The nanobody covered a largely hydrophobic surface of a limonene-1,2-epoxide hydrolase domain-containing protein from Pseudomonadota. Strands rich in aromatic residues formed much of the site, together with loops and a helical stretch, and charged side chains lay among the nonpolar ones. All structures and binding outcomes described here were predictions, with no measured affinities behind them.

Target sequence: MRHCRENVRKFHCDFGIGNKFTVDWTVVHIAGAGNVVLNERNDIFLHENGWRITLPVMVTVTVENGVITVWRDYFDPADFDRQLNQIGK

Starting nanobody sequence: QLQLVESGGGLVQAGGSMRLSCAASRNISYFIAGWHRQAPGKQRELVALIFLNFPDYADSVKGRFTISRDNTKNTVYLQMNSLKVEDTAVYYCAAFDPFNGHSYWGQGTQVTVSS

Backbone model:
Amino acid sequence: MRHCRENVRKFHCDFGIGNKFTVDWTVVHIAGAGNVVLNERNDIFLHENGWRITLPVMVTVTVENGVITVWRDYFDPADFDRQLNQIGK
Amino acid sequence: QLQLVESGGGLVQAGGSMRLSCAASRNISYFIAGWHRQAPGKQRELVALIFLNFPDYADSVKGRFTISRDNTKNTVYLQMNSLKVEDTAVYYCAAFDPFNGHSYWGQGTQVTVSS
């Protein structure tokens, strides 16, 4: 039986994501600059059939009055596509 | 900021086929996309998901339904074959951005399967 991952919002469990594949955000580095939080993540995509993609992602989050007002994420789509092409070979 | 619009629903005889389409207002090629349905008096249930080129299906539709996507058109499809009366439901397109955790939902399209 698969459990909901703590790194995945509860509503993803309701849509079957935790049953077939998971997305896990692993923070590597985190820093603050005023009201902006910057972090480096290794995002892990896993499917129950055994495939795995690990993707470095840079994220910036702007917080104003206790709420997130801007979310930006950056990753190399060629890296993602390269790993995808290796799956199923 | 992402709009999902379903089309293709309607009335169909049991044993028939129907294709649903979900048009996205922008590129969702790296999103997890899928279809859910809600029958009268029942909870919404997952029907099919597709991530990249990897589809997954609920047991109740496996072998009868096929999910696919055309990333050049920002469109996700659900081909439904061998339809049964119990497939009658409102079908919702959904997309999940795995980088920020945001979910997006369409307004739904009615599928009615008559015996």

Residues were numbered sequentially along each chain, not by an antibody scheme. Each trial was made on, and compared with, the best design so far, called the parent.

## Trial 1: F51M

F51M, in CDR2, was predicted to weaken binding greatly. The parent's Phe51 lay against the target's Phe21, Phe45 and Trp51, whereas the variant could not be placed reliably. Methionine is also hydrophobic, so the loss suggested that this aromatic cluster favored a flat, rigid ring.

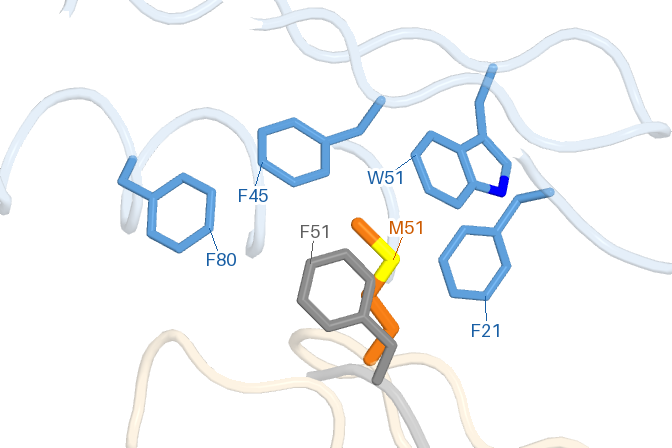
F51M beside target Phe21, Phe45, Trp51 and Phe80, with the old side chain gray, the new one orange and target residues blue. These views use one predicted model apiece and draw its polar contacts as dashes; only those that persist from model to model count as bonds in the text.

## Trial 2: F51V+D56Q

Together, F51V+D56Q were predicted to weaken binding severely, and left the binding mode uncertain. Valine removed the ring at position 51, while glutamine replaced CDR2's Asp56, which had touched target Lys20 and hydrogen-bonded to target His47. Any relief of repulsion from the target's nearby Glu48 evidently did not compensate.

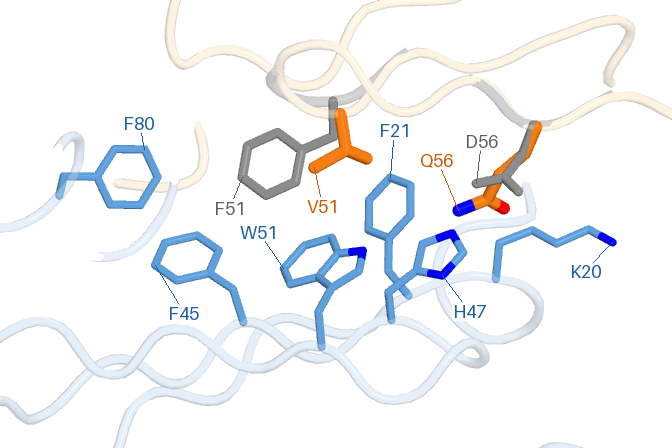
F51V+D56Q laid onto the parent's pose, near target Lys20, Phe21, Phe45, His47 and Trp51.

## Trial 3: I32V+D97S

I32V+D97S was predicted to strengthen binding and became the parent. In CDR1, valine kept isoleucine's contact with target Phe21; in CDR3, neither residue at position 97 engaged the target steadily. Elsewhere, binder Asp56 exchanged its hydrogen bond to target His47 for a salt bridge with Lys20, and framework His36 gained a hydrogen bond to the backbone of target Asp14. The benefit may have been indirect, and could not be assigned to either mutation.

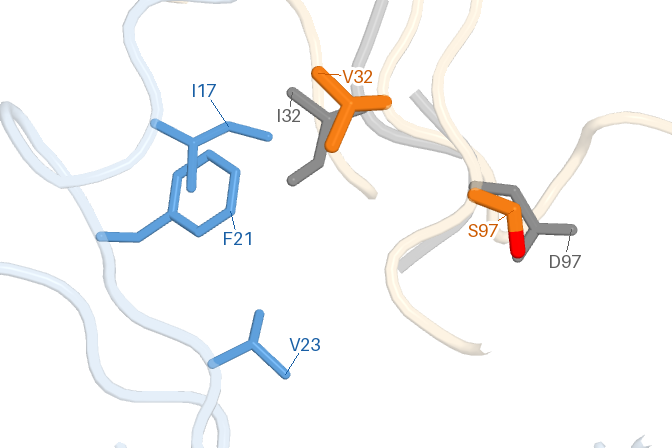
I32V+D97S, shown with target Ile17, Phe21 and Val23.

## Trial 4: Y104L

Predicted binding weakened with Y104L. Neither side chain at this CDR3 position made a lasting target contact, yet binder Asp56 lost its salt bridge to target Lys20, and binder Pro98 parted from target Val23. The tyrosine may have supported the conformation of the loop.

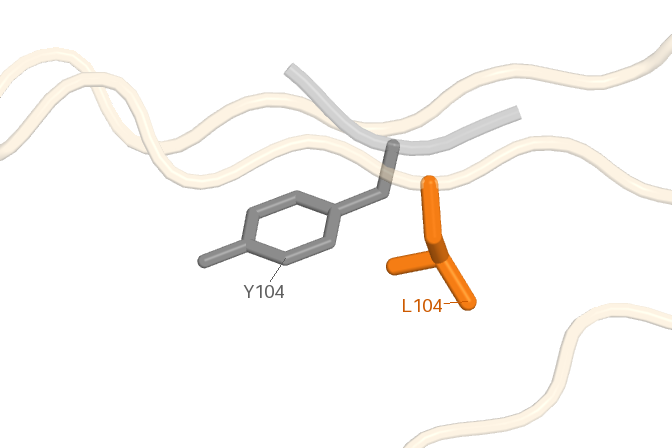
Y104L, with no target residue close enough to be drawn.

## Trial 5: L52M

L52M left predicted binding essentially unchanged, and the parent was kept. Like leucine, methionine at this CDR2 position rested against Phe80 and Leu84 on the target's helix, which seemed to accept either nonpolar shape.

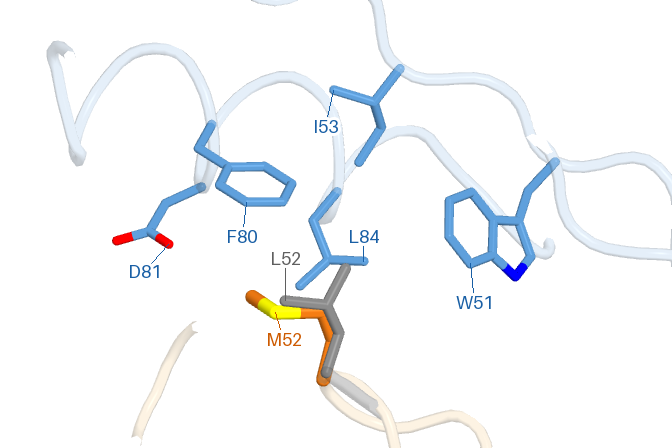
L52M near target Trp51, Ile53, Phe80, Asp81 and Leu84.

## Trial 6: F99R

F99R was predicted to weaken binding sharply. CDR3's Phe99 had nestled among target Phe45, Leu55, Val57, Asp73 and Phe75, with its backbone hydrogen-bonded to Arg41. With arginine, no dependable complex emerged. Burying a positive charge in these mostly nonpolar surroundings, near the target's own arginine, was probably too costly despite the neighboring aspartate.

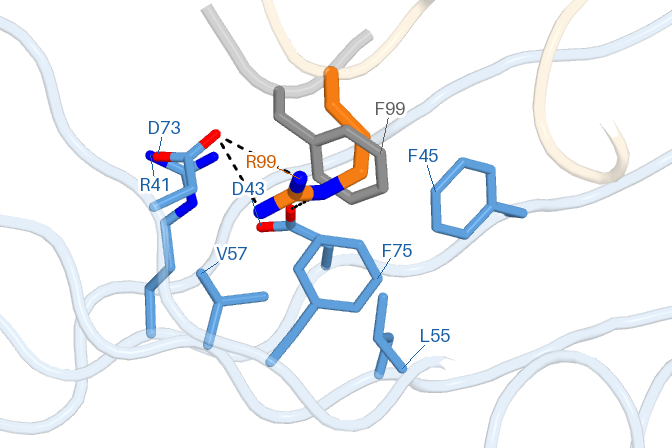
F99R among target Arg41, Phe45, Leu55, Val57, Asp73 and Phe75.

## Trial 7: D56W

A large weakening of binding was predicted for D56W. The binder's aspartate had paired with target Lys20, and the variant had no well-defined position on the target. Tryptophan removed the charge and added considerable bulk; either could have been responsible.

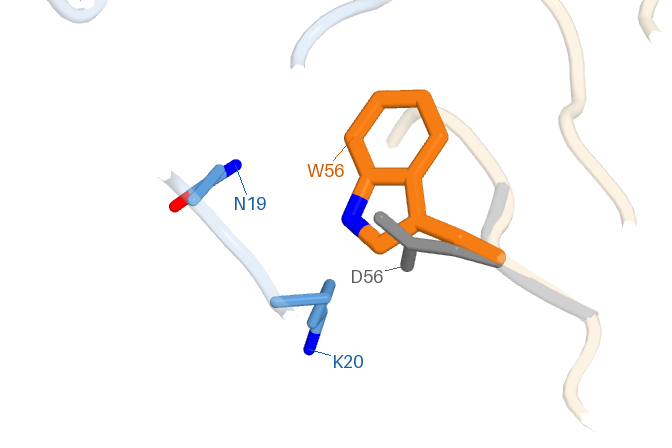
D56W laid onto the parent's pose, beside target Asn19 and Lys20.

## Trial 8: Y30N+F54M

Y30N+F54M was predicted to weaken binding greatly. CDR1's Tyr30 had covered target Phe75, Pro77 and Phe80 while hydrogen-bonding to Asp81, and CDR2's Phe54 had met target Trp51, Leu84 and Ile87. Without these rings, the nanobody could not be positioned with confidence. Lost nonpolar packing was a plausible cause, although the mutations were not tested separately.

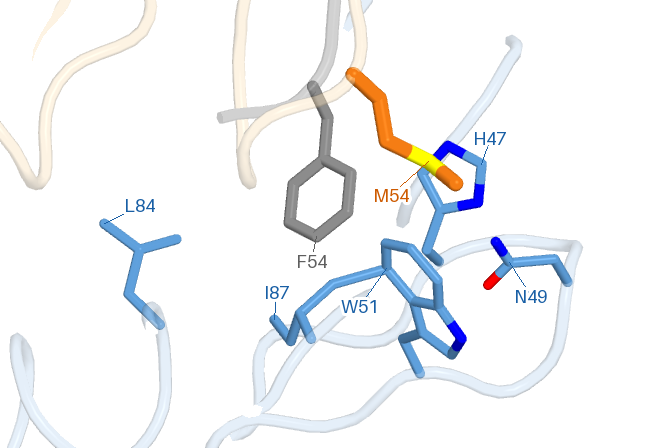
F54M near target His47, Asn49, Trp51, Leu84 and Ile87.

## Trial 9: Y30E+F99M

With Y30E+F99M, predicted binding was again far weaker, and the new contacts could not be established. Glutamate put a negative charge where binder Tyr30 had bonded to target Asp81, while methionine replaced the ring seated against target Phe45 and Phe75. Repulsion and poorer filling may both have contributed.

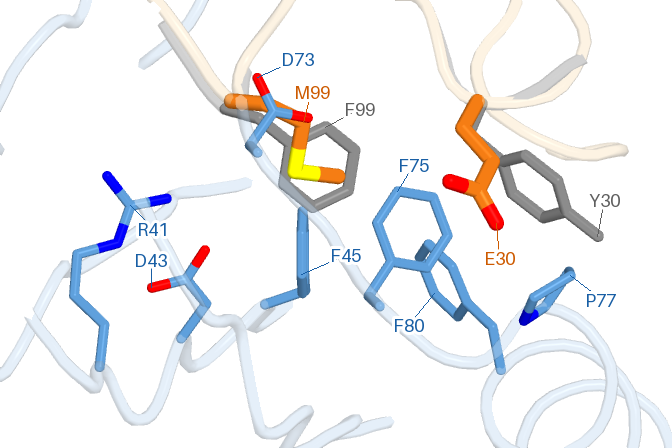
Y30E+F99M laid onto the parent's pose, near target Arg41, Phe45, Phe75, Pro77 and Phe80.

## Trial 10: V32E

V32E was predicted to strengthen binding and was carried forward. Valine had simply touched target Phe21. Glutamate instead formed a salt bridge with target Arg2, lay against Phe15 and accepted a hydrogen bond from the backbone of Gly16. These polar partners probably repaid the cost of drawing a carboxylate out of water.

The nanobody also shifted, bringing its Leu46 and Leu49 against target Ile17 and its Phe51 against target Phe15. Some contacts were given up, including the hydrogen bond from binder His36.

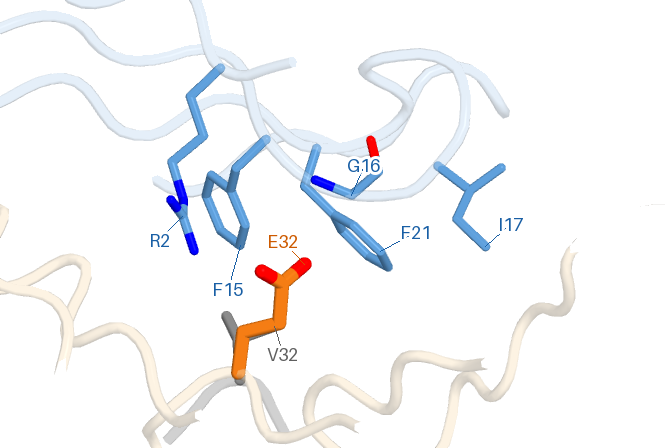
V32E with target Arg2, Phe15, Gly16, Ile17 and Phe21.

## Trial 11: Y57R

Y57R made no appreciable difference to predicted binding and was not retained. Both residues at this CDR2 position only grazed target Ile17, which probably explained the tolerance of such different chemistry.

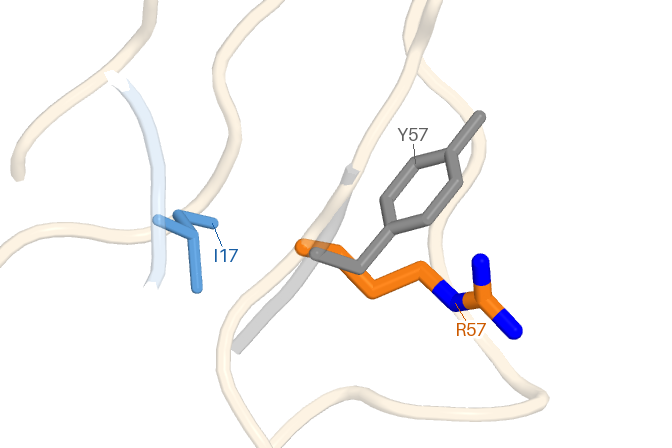
Y57R beside target Ile17.

## Trial 12: Y30F+F96N

Y30F+F96N was predicted to weaken binding severely. Binder Phe30 preserved the ring contacts but lacked the hydroxyl that had bonded to target Asp81. In CDR3, Phe96 had lain against target Arg2, Cys13 and Phe15; asparagine reached only Arg2, forming a hydrogen bond, while binder Glu32 lost its salt bridge to that arginine. The new bond appeared a poor exchange for these losses, though each mutation's share was unknown.

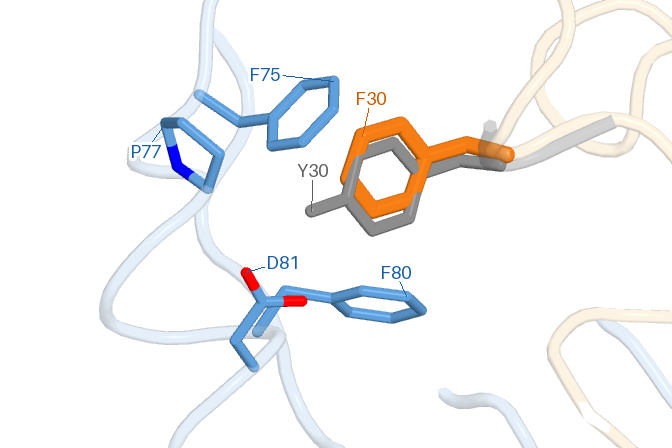
Y30F with target Phe75, Pro77, Phe80 and Asp81.

## Trial 13: L52I+F96L

Weaker binding was predicted for L52I+F96L. Isoleucine maintained the contacts with target Phe80 and Leu84. Binder Leu96 still touched target Arg2 and Phe15 but no longer Cys13, and binder Ser103 lost a hydrogen bond to Arg2. The contacts pointed toward the smaller side chain at position 96, without excluding an effect of branching at 52.

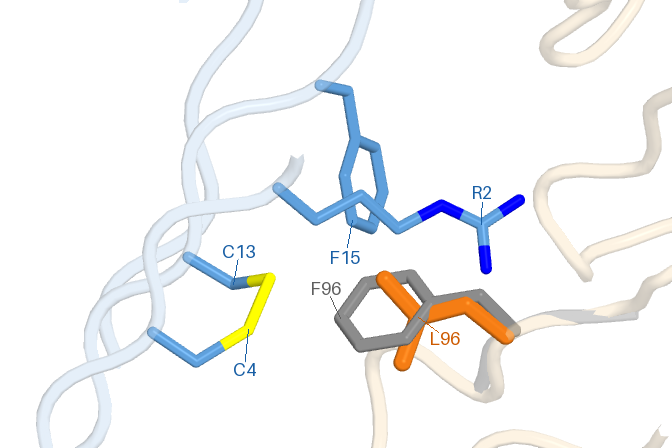
F96L near target Arg2, Cys4, Cys13 and Phe15.

## Trial 14: F51I

F51I was predicted to weaken binding greatly. In this parent, the ring met target Phe15, Phe21 and Phe45; isoleucine yielded no trustworthy arrangement of the complex. As with methionine, hydrophobicity alone seemed insufficient.

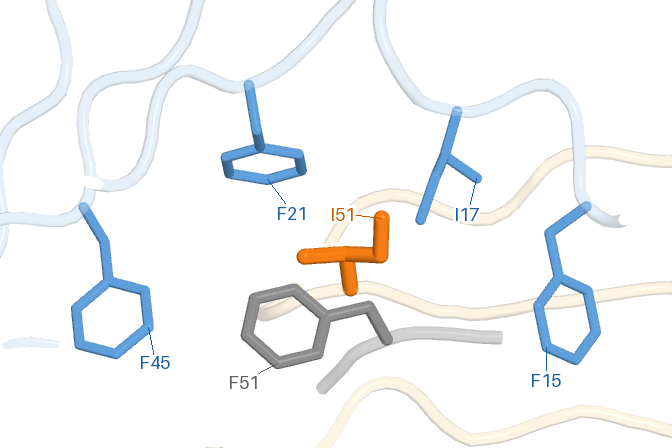
F51I among target Phe15, Ile17, Phe21 and Phe45.

## Trial 15: E32A+F51Y

Predicted binding weakened sharply with E32A+F51Y. Alanine touched target Phe11 but could make neither of glutamate's polar bonds. Tyrosine held on to target Phe21 while losing Phe15 and Phe45, and the nanobody shifted. A hydroxyl may have suited that cluster poorly, but the simultaneous loss of binder Glu32 prevented a separate verdict.

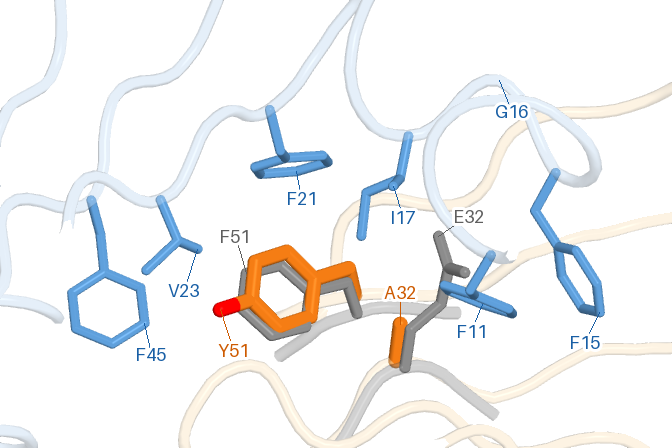
E32A+F51Y with target Phe11, Phe15, Gly16, Phe21 and Phe45.

## Trial 16: L49K

L49K was predicted to leave binding about the same and was not adopted. At this CDR2 position, lysine preserved leucine's contacts with target Gly16 and Ile17, presumably through the hydrocarbon part of its side chain.

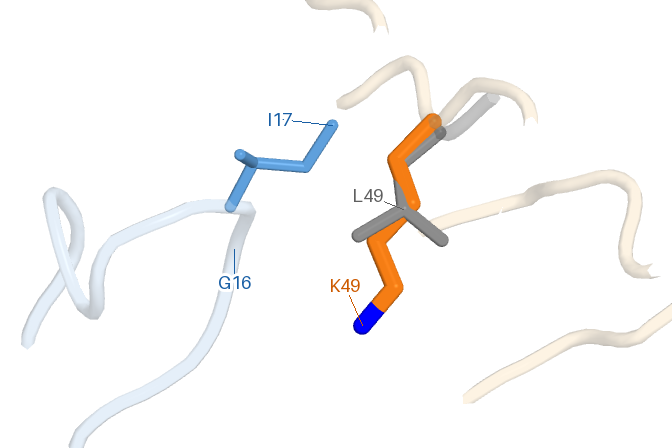
L49K beside target Gly16 and Ile17.

## Trial 17: L52Y+F54M

L52Y+F54M was predicted to strengthen binding, and both mutations passed into the parent. Where leucine had met target Phe80 and Leu84, tyrosine lay along Asp81, Leu84 and Asn85, hydrogen-bonding to the last. Methionine kept phenylalanine's contact with target Phe21 and traded Trp51 and Leu84 for Ile87. Binder Tyr30 and Phe99 also gained packing against the helix. A better fit to this partly polar helix was a likely explanation, with the credit belonging to the pair.

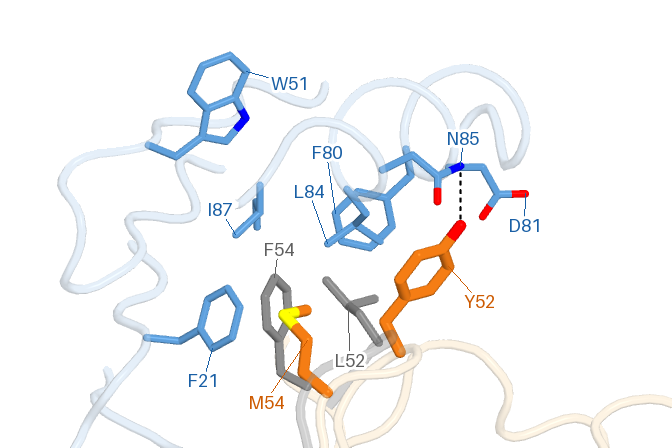
L52Y+F54M with target Phe21, Asp81, Leu84, Asn85 and Ile87.

## Trial 18: L49K

Repeated on the new parent, L49K was predicted to weaken binding greatly. Lysine kept target Gly16 but now lost Ile17. Farther away, binder Tyr30, Tyr52 and Met54 parted from target Leu84, Asp81 and Ile87, respectively. The revised interface may have left less freedom to accommodate a mutation that had earlier been neutral.

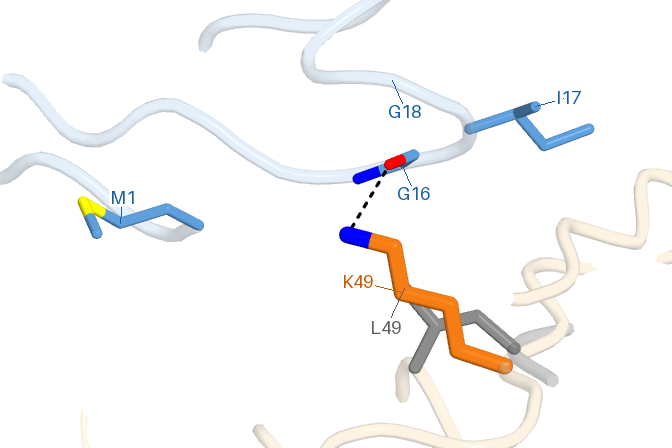
L49K near target Met1, Gly16, Ile17 and Gly18.

## Trial 19: N100M

N100M, in CDR3, was predicted to weaken binding, so asparagine stayed. Both side chains rested against target Trp71, and the contacts did not explain the difference.

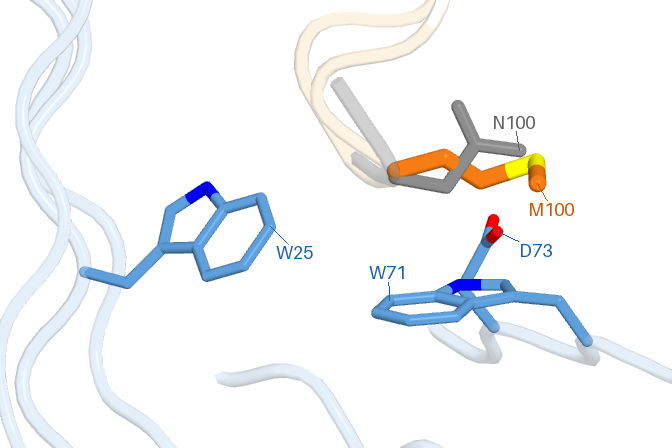
N100M with target Trp25, Trp71 and Asp73.

## The resulting design

The best design came from trial 17. It differed from the start by I32E+L52Y+F54M+D97S and was predicted to bind far more strongly, through a confidently modelled interface.

Final sequence: QLQLVESGGGLVQAGGSMRLSCAASRNISYFEAGWHRQAPGKQRELVALIFYNMPDYADSVKGRFTISRDNTKNTVYLQMNSLKVEDTAVYYCAAFSPFNGHSYWGQGTQVTVSS

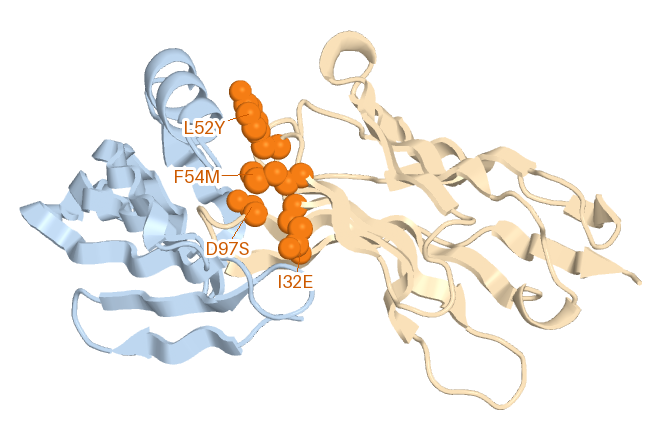
The final complex, with the target pale blue, the binder pale orange and side chains that differ from the start as orange spheres.

The predictions favored a binder that met this target's aromatic surface with rings of its own: Phe51 against target Phe15 and Phe21, and Phe99 among the nonpolar residues around target Phe45 and Phe75. Binder Tyr30 beside the helix and Phe96 beside target Cys13 also appeared valuable, though they were changed only in paired mutations.

Polar groups were favored where they had partners: Glu32 with target Arg2 and the Gly16 backbone, Asp56 with target Lys20, and Tyr52, accompanied by Met54, with target Asn85. The binder's Leu49, Asn100 and Tyr104 were best retained, whereas peripheral position 57 tolerated arginine.

The predictions argued against aliphatic replacements at position 51, a positive charge at 99 and a bulky neutral residue at 56. They also cautioned against assuming that a mutation tolerated in one parent, such as lysine at 49, would remain harmless in the next.